# Nanobody substitutions at an interface with peptide chain release factor 1

The target is peptide chain release factor 1 from Planctomycetota, possibly a single domain of it.

Target sequence: MTHPAQLDPQELAAQCKATTTRRSGPGGQHRNKVETAVVLTHEPTGISAEANERRSQQANREQALERLRLRLAVEFRTAVEPLSERWKRRTQGGRIAVNVQHEDYAALVAEALNHLAAHDFDTRQAADQLGVSATQLVNLLKKSTSPFTRLNQERTERGLHPLK

Starting nanobody, numbered sequentially along the chain: QVQLVESGGGLVRPGGSLRLSCAASGSSISSYLMGWYRQAPGKQRELVARIHDDGSTYYADSVKGRFTISRDNAKNAVYLQMNSLKPEDTAVYYCNALRRGSTYIQYWGQGTQVTVSS

This is the structural model for those sequences.
Amino acid sequence: MTHPAQLDPQELAAQCKATTTRRSGPGGQHRNKVETAVVLTHEPTGISAEANERRSQQANREQALERLRLRLAVEFRTAVEPLSERWKRRTQGGRIAVNVQHEDYAALVAEALNHLAAHDFDTRQAADQLGVSATQLVNLLKKSTSPFTRLNQERTERGLHPLK
Amino acid sequence: QVQLVESGGGLVRPGGSLRLSCAASGSSISSYLMGWYRQAPGKQRELVARIHDDGSTYYADSVKGRFTISRDNAKNAVYLQMNSLKPEDTAVYYCNALRRGSTYIQYWGQGTQVTVSS
């Protein structure tokens, strides 16, 4: 089954319910903060994310979708599938090339964490399946706080040494 | 931990109806997101319907208007009413329970066969 974080933006958005909400913050009576916050809930999983930093609902919706994609990648596991075309393109020569701001990042994180979960978070075994070094796999997850925190939480629960 | 047992599958003609049941044990399902997945031979398992703990529902486009998911927390059970069945609905149907947490944990039943054929 395709992981939700691997869906095209339009496909993922079609599975979400959007709501707007009021958010207080510094200068809470300023019009820019009152009714532009967006919460996206991925209805198949119930996982949600929100954004309120932008001046428009559209910009906050786009940011919320980006945040939701990463949250799905980190918090929701699916079965391992054959390596995606996205993974193959991003890992040519055994080096993982992705900008953390690109939508591919969360999709690669989802794929990486699925393989890690299938190997009880043994980074060497998962990296072999993914066609990269263990160092490259760990560095992919370290590009953002939540994937790396997830990796070390899961390793600690299994009695493994947390990674630096 | 929750155990899930599906029942109510069988052979039915096109246009017919079936009602699937999922009995949960081991824990109350009241805080779980419950759902039905299906898998046809040679295809990937797909979500058919989800019912949240607050009762809100989600349906795949292929089943909207024909299938209805419901839950009865007092009986620790979830149901899928399937109407206007088509041959394309032929699959093994799996009950799924999704528990919120730092990691969302899934539990699966063993599945029940639904066959829609003349």
């Amino acid at each position: 089954m395709t992981h939700p974080a691997q869906l095209d933006p339009q496909e993922l958005a079609a599975q979400c319910k959007a709501t707007t909400t009021r958010r207080s913050g510094p200068g809470g009576q300023h019009r820019n903060k009152v009714e532009t916050a967006v919460v996206l809930t991925h209805e198949p999983t119930g996982i949600s994310a929100e954004a309120n930093e932008r001046r428009s609902q559209q910009a906050n919706r786009e940011q919320a979708l980006e945040r939701l994609r990463l949250r799905l990648a980190v918090e929701f596991r699916t079965a391992v599938e054959p390596l995606s075309e996205r993974w193959k393109r991003r890992t040519q020569g055994g080096r993982i090339a992705v900008n953390v701001q690109h939508e591919d990042y969360a999709a690669l994180v989802a794929e990486a964490l699925n393989h890690l979960a299938a190997h009880d978070f043994d980074t060497r075994q998962a990296a072999d399946q993914l066609g990269v070094s263990a160092t490259q796999l760990v560095n992919l997850l370290k590009k953002s706080t939540s994937p790396f925190t997830r990796l070390n939480q899961e390793r600690t629960e299994r009695g493994l040494h947390p990674l630096k | 931990q929750v155990q899930l047992v599906e029942s109510g599958g069988g052979l039915v003609r096109p246009g017919g109806s079936l009602r699937l049941s999922c009995a949960a044990s081991g824990s109350s399902i009241s805080s779980y997101l419950m759902g039905w997945y299906r898998q046809a031979p040679g295809k990937q398992r797909e979500l058919v319907a989800r019912i949240h703990d607050d009762g809100s529902t989600y349906y795949a486009d292929s089943v909207k208007g024909r299938f209805t998911i419901s839950r009865d927390n007092a009986k620790n059970a979830v149901y899928l009413q399937m109407n206007s069945l088509k041959p394309e609905d032929t699959a093994v149907y799996y009950c799924n329970a999704l528990r919120r947490g730092s990691t969302y944990i899934q539990y699966w039943g063993q599945g029940t066969q639904v066959t829609v054929s003349s």

All structures and effects described here are computed predictions, with no experimental measurement behind them.

## CDR3 beside target residues E75 to R77

The first mutant changes Q to Y at position 106 of the nanobody, and it ranks far lower than the starting design. Q106, in CDR3, rests against target F76 and hydrogen bonds to the backbone of target R77. With tyrosine, no reliable binding pose emerges. A rigid ring probably cannot place a polar group where the flexible glutamine holds its amide. The starting sequence remains the working design.

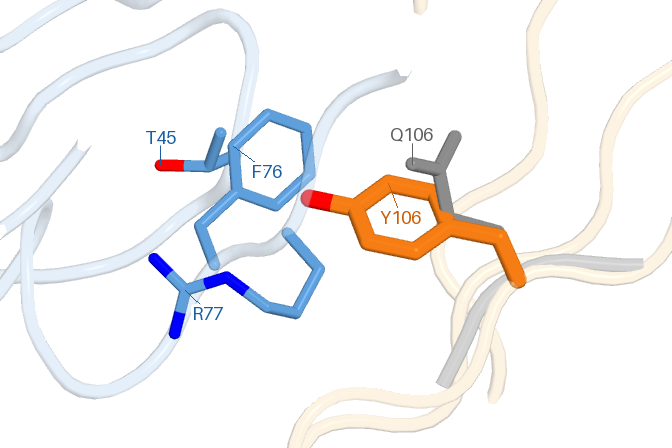
Q to Y at position 106, overlaid on the earlier pose near target F76 and R77, with the old side chain in gray, the new one in orange and target residues in blue. The close-ups each come from a single predicted structure, whose polar contacts are dashed; the text goes by what most predictions agree on, which may be fewer bonds.

Combining L to F at position 98 with Q to E at position 106 gives a large predicted loss. Nanobody L98, also in CDR3, lies against target T45 and F76, and the mutant cannot be placed on the target with confidence. Phenylalanine may crowd this site, while glutamate adds a charge and lacks glutamine's ability to donate a hydrogen bond. Either substitution could be responsible, and neither is kept.

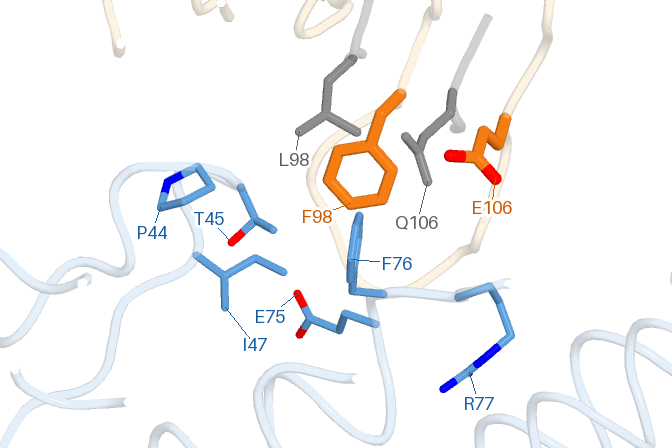
L to F at position 98 and Q to E at position 106, with target T45, F76 and R77.

A mutant with Y to L at position 104 and Q to F at position 106 is expected to reduce affinity greatly. In the working design, CDR3 residue Y104 packs against target I47, and its main chain hydrogen bonds to that of target E75. The mutant has no dependable pose. Leucine gives up the flat aromatic surface and phenylalanine removes the amide at 106, but their effects cannot be separated. Both are discarded.

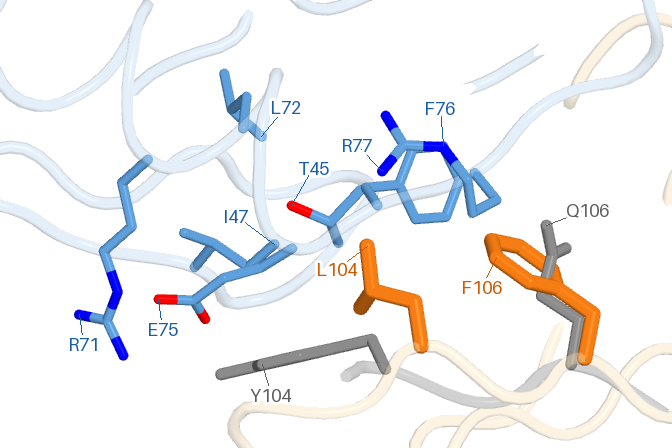
Y to L at position 104 and Q to F at position 106, overlaid on the earlier pose near target I47, E75, F76 and R77.

## Around the target loop at E43 to T45

Changing R to S at position 50 has a strongly negative predicted effect. This CDR2 arginine forms a hydrogen bond to the backbone of target P44, and with serine the model finds no convincing complex. Serine can also form hydrogen bonds, but it is probably too short to span the gap. The working design keeps R50.

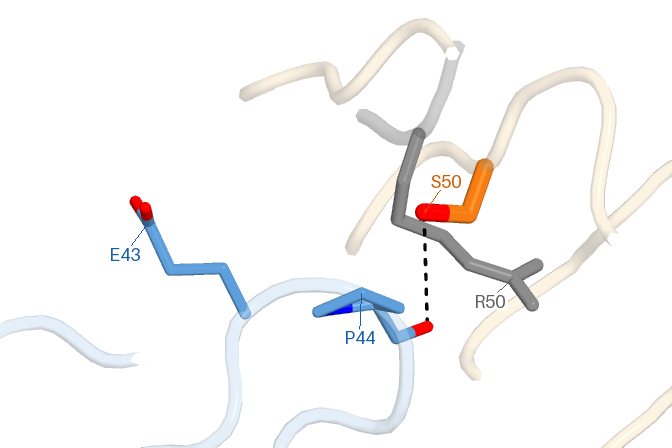
R to S at position 50, with target E43 and P44.

With Y to P at position 58 and S to A at position 102, predicted affinity is much lower. Y58 of CDR2 covers target E43 and P44, while S102 of CDR3 bonds through its backbone to target R150. The mutant's placement is uncertain. Alanine could in principle preserve a backbone bond, whereas proline removes the aromatic ring and constrains the chain. Proline is thus the likelier cause, although the pair does not establish this. Neither substitution is retained.

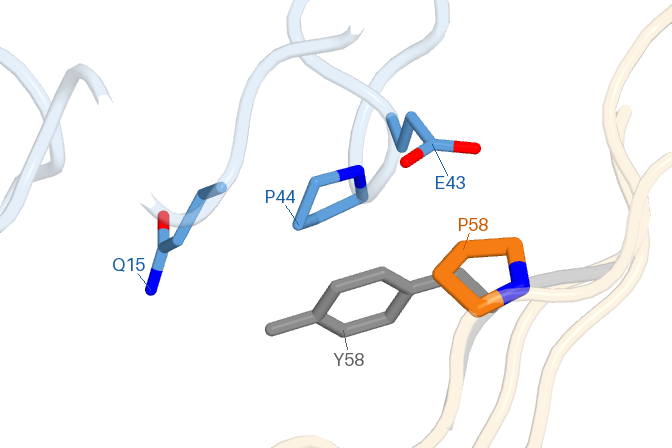
Y to P at position 58, overlaid on the earlier pose near target Q15, E43 and P44.

The next mutant pairs L to P at position 98 with S to A at position 102, and ranks far below the working design. No trustworthy pose remains to show what becomes of the contacts with target T45, F76 and R150. Proline may shorten the reach of position 98 and distort the base of CDR3. However, the alanine is shared with the previous mutant and could contribute to both results. This pair is also dropped.

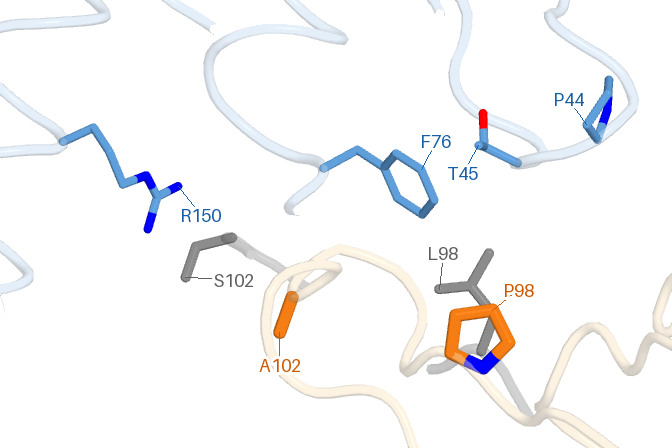
L to P at position 98 and S to A at position 102, overlaid on the earlier pose near target T45, F76 and R150.

L to E at position 33, together with Y to R at position 58, produces a large predicted loss. L33 of CDR1 only grazes target T45 and G46, whereas nanobody Y58 lies against target E43 and P44. The mutant yields no well-defined complex. Both substitutions introduce charge where an uncharged side chain meets the target, which may be unfavorable at either site. The working design is still the starting sequence.

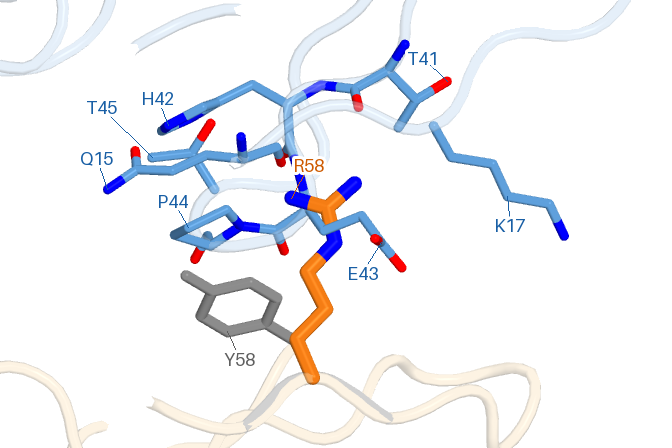
Y to R at position 58, overlaid on the earlier pose near target Q15, E43, P44 and T45.

## CDR3 and CDR1 at the target's R150 helix and T45 to I47

The mutant with T to I at position 103 ranks higher than the working design. The CDR3 threonine hydrogen bonds to R150 and E154 on a target helix. Isoleucine gives up these bonds and packs against R150 instead. Elsewhere, nanobody L33 now packs against target T45, and nanobody R50 against target P44.

The long hydrocarbon stem of arginine can support a nonpolar neighbor, and hydrogen bonds near a surface often contribute little because water competes for them. These factors, along with the added packing elsewhere, may explain the result. The I103 mutant becomes the working design.

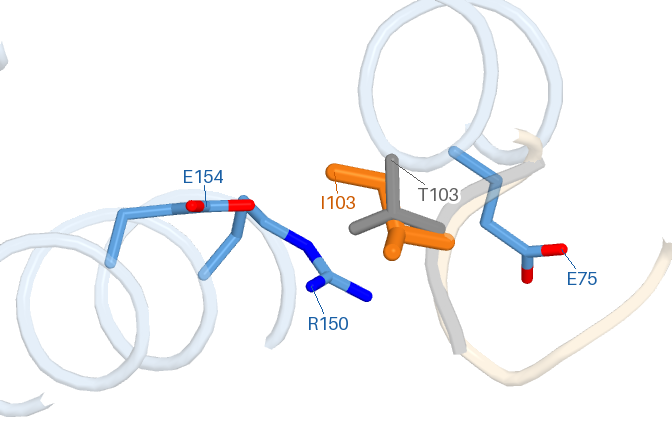
T to I at position 103, with target E75, R150 and E154.

On this background, L to I at position 33 is expected to reduce affinity sharply. The CDR1 leucine now sits against target T45, and its isomer leaves the complex without a reliable pose. The two side chains are similarly nonpolar, so shape is a plausible cause: isoleucine branches closer to the backbone and may fit differently. L33 stays.

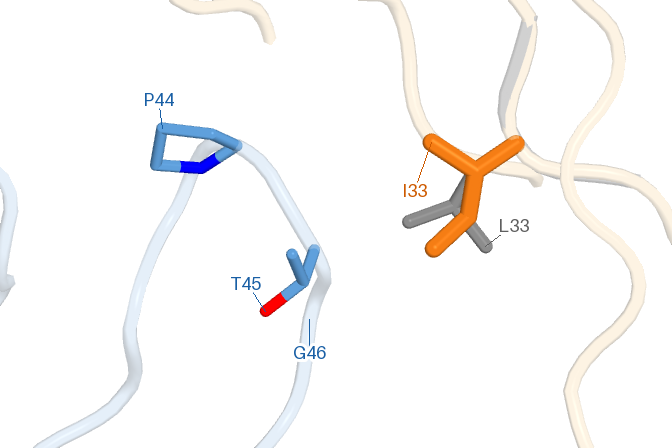
L to I at position 33, overlaid on the earlier pose near target P44, T45 and G46.

The predicted effect of L to Y at position 33 with Y to F at position 104 is strongly negative. Nanobody Y33 contacts target G46 as well as T45. Nanobody F104 still meets target I47, but the main-chain bond to target E75 is lost. Hydrogen bonds also appear from nanobody Q44 to target T2 and from nanobody R100 to the backbone of target G46.

The added contacts evidently do not compensate. The missing E75 bond suggests a shift in CDR3, which either substitution could cause. The working design is unchanged.

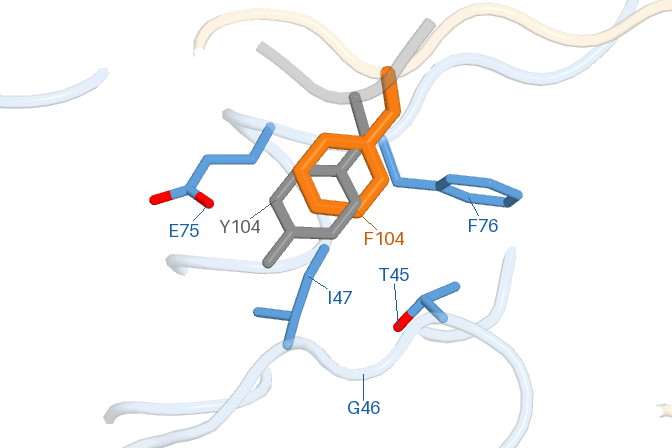
Y to F at position 104, with target T45, G46, I47, E75 and F76.

## CDR2 and CDR3 along the target loops and helices

Y to R at position 58, this time alone, ranks far lower. In the working design, the tyrosine contacts target Q15 as well as E43 and P44, and arginine gives no credible pose. Although a salt bridge to target E43 might seem available, the site appears to depend on the shape and packing of tyrosine. This substitution could by itself account for the earlier loss in combination with nanobody E33. Y58 is kept.

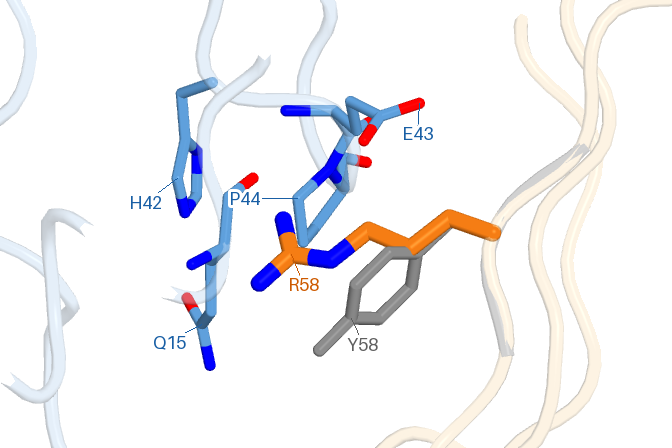
Y to R at position 58, overlaid on the earlier pose near target Q15, E43 and P44.

A large predicted loss follows from L to E at position 98. The leucine contacts target T45 and F76, and the glutamate mutant cannot be positioned with any certainty. Burying a carboxylate beside a phenyl ring would remove its water without supplying a compensating charge. Together with the earlier phenylalanine and proline mutants, this suggests a need for a nonpolar side chain of leucine's size and shape. L98 is retained.

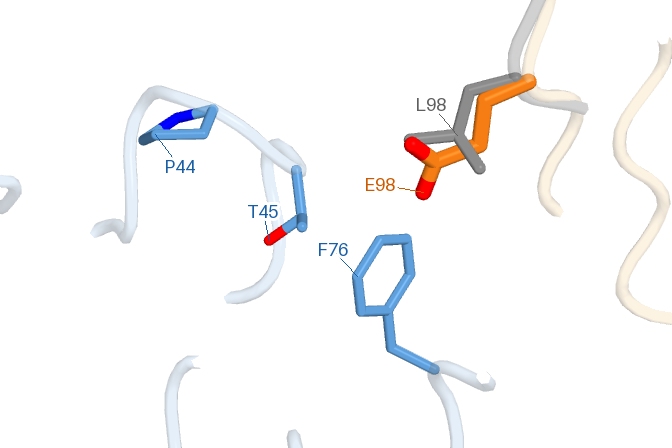
L to E at position 98, overlaid on the earlier pose near target P44, T45 and F76.

Predicted affinity is far lower with Y to W at position 58 and Y to K at position 104. The original nanobody tyrosines cover target Q15, E43 and P44 on one side and target I47 on the other, and the mutant has no dependable placement. Tryptophan may be too bulky, and charged lysine is a poor chemical match for isoleucine. Their separate effects are unknown, and both tyrosines remain.

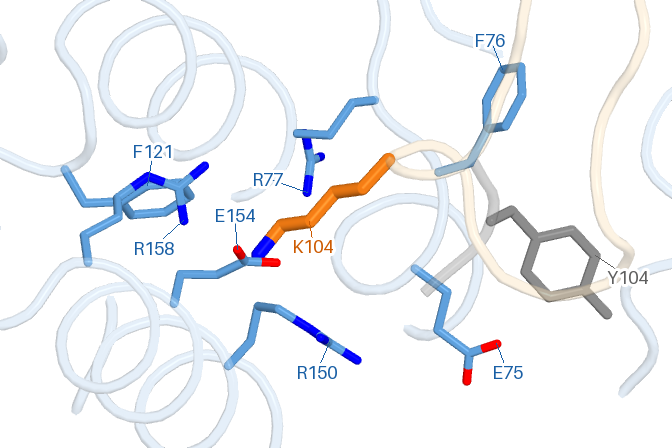
Y to K at position 104, overlaid on the earlier pose near target E75, F76, R77 and E154.

Y to W at position 104, as a single substitution, ranks much lower than the working design. Tryptophan preserves both the packing against target I47 and the main-chain bond to target E75. It adds packing against target E75 and F76 and a hydrogen bond to the backbone of target T45, while nanobody Q44 gains a bond to target T2. These contacts do not explain the loss, and they show that a more extensive set of contacts need not rank higher. Y104 stays.

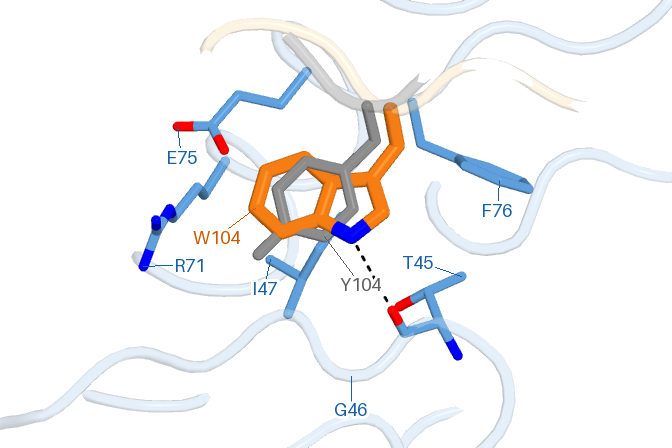
Y to W at position 104, with target T45, I47, E75 and F76.

The mutant with R to K at position 100 and S to R at position 102 gives a predicted gain. Neither arginine nor lysine at CDR3 position 100 makes a consistent target contact. Nanobody R102 keeps the backbone bond to target R150, packs against that residue and forms a salt bridge with target E157. It also brings a positive charge close to R150, a repulsion that the salt bridge may offset. The contacts point to position 102 as the source of the gain, but neither substitution is tested alone. Both enter the working design.

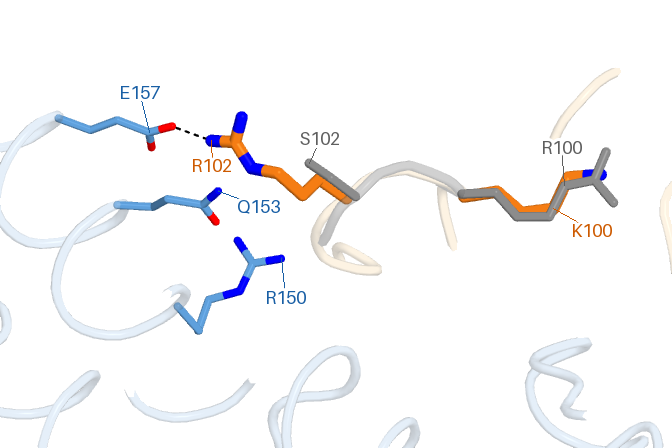
S to R at position 102 and R to K at position 100, with target R150, Q153 and E157.

## The complex as a whole

The best design carries K100, R102 and I103, all in CDR3. It ranks far higher than the starting nanobody, and its predicted interface is moderately confident.

Final sequence: QVQLVESGGGLVRPGGSLRLSCAASGSSISSYLMGWYRQAPGKQRELVARIHDDGSTYYADSVKGRFTISRDNAKNAVYLQMNSLKPEDTAVYYCNALRKGRIYIQYWGQGTQVTVSS

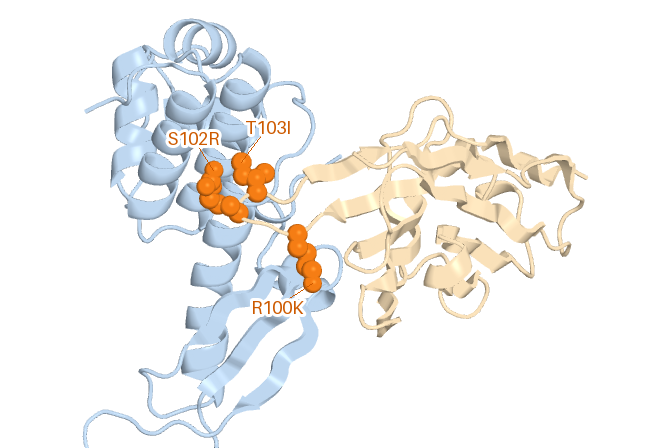
The whole final complex, with the target in pale blue, the nanobody in pale orange and the side chains that differ from the start as orange spheres.

## What the target asks of a binder

The predictions favor keeping the side chains that surround the target's E43 to I47 and E75 to R77 stretches. On the nanobody, these are leucines at 33 and 98 against target T45, with L98 also meeting target F76, and tyrosines at 58 and 104 against target E43, P44 and I47. Long polar side chains, R50 and Q106, reach the target backbone at P44 and R77. Nanobody H52 contacts target E43, and framework residues Y37, Q44 and L47 contact target M1 or P44, but these positions are untested.

Room for improvement appears along the target helix bearing R150 and E157. Here the predictions favor nonpolar isoleucine at nanobody position 103 and, with less certainty, arginine at 102, which is tested only alongside K100.

The predictions disfavor charge at nanobody positions 58 and 98, a short side chain at 50, and larger rings at 104 or 106. Mutants containing proline at 58 or 98 also rank far lower, though only in combination with alanine at 102. Even conservative substitutions, such as isoleucine at 33, can carry a large predicted cost around these closely fitted target loops.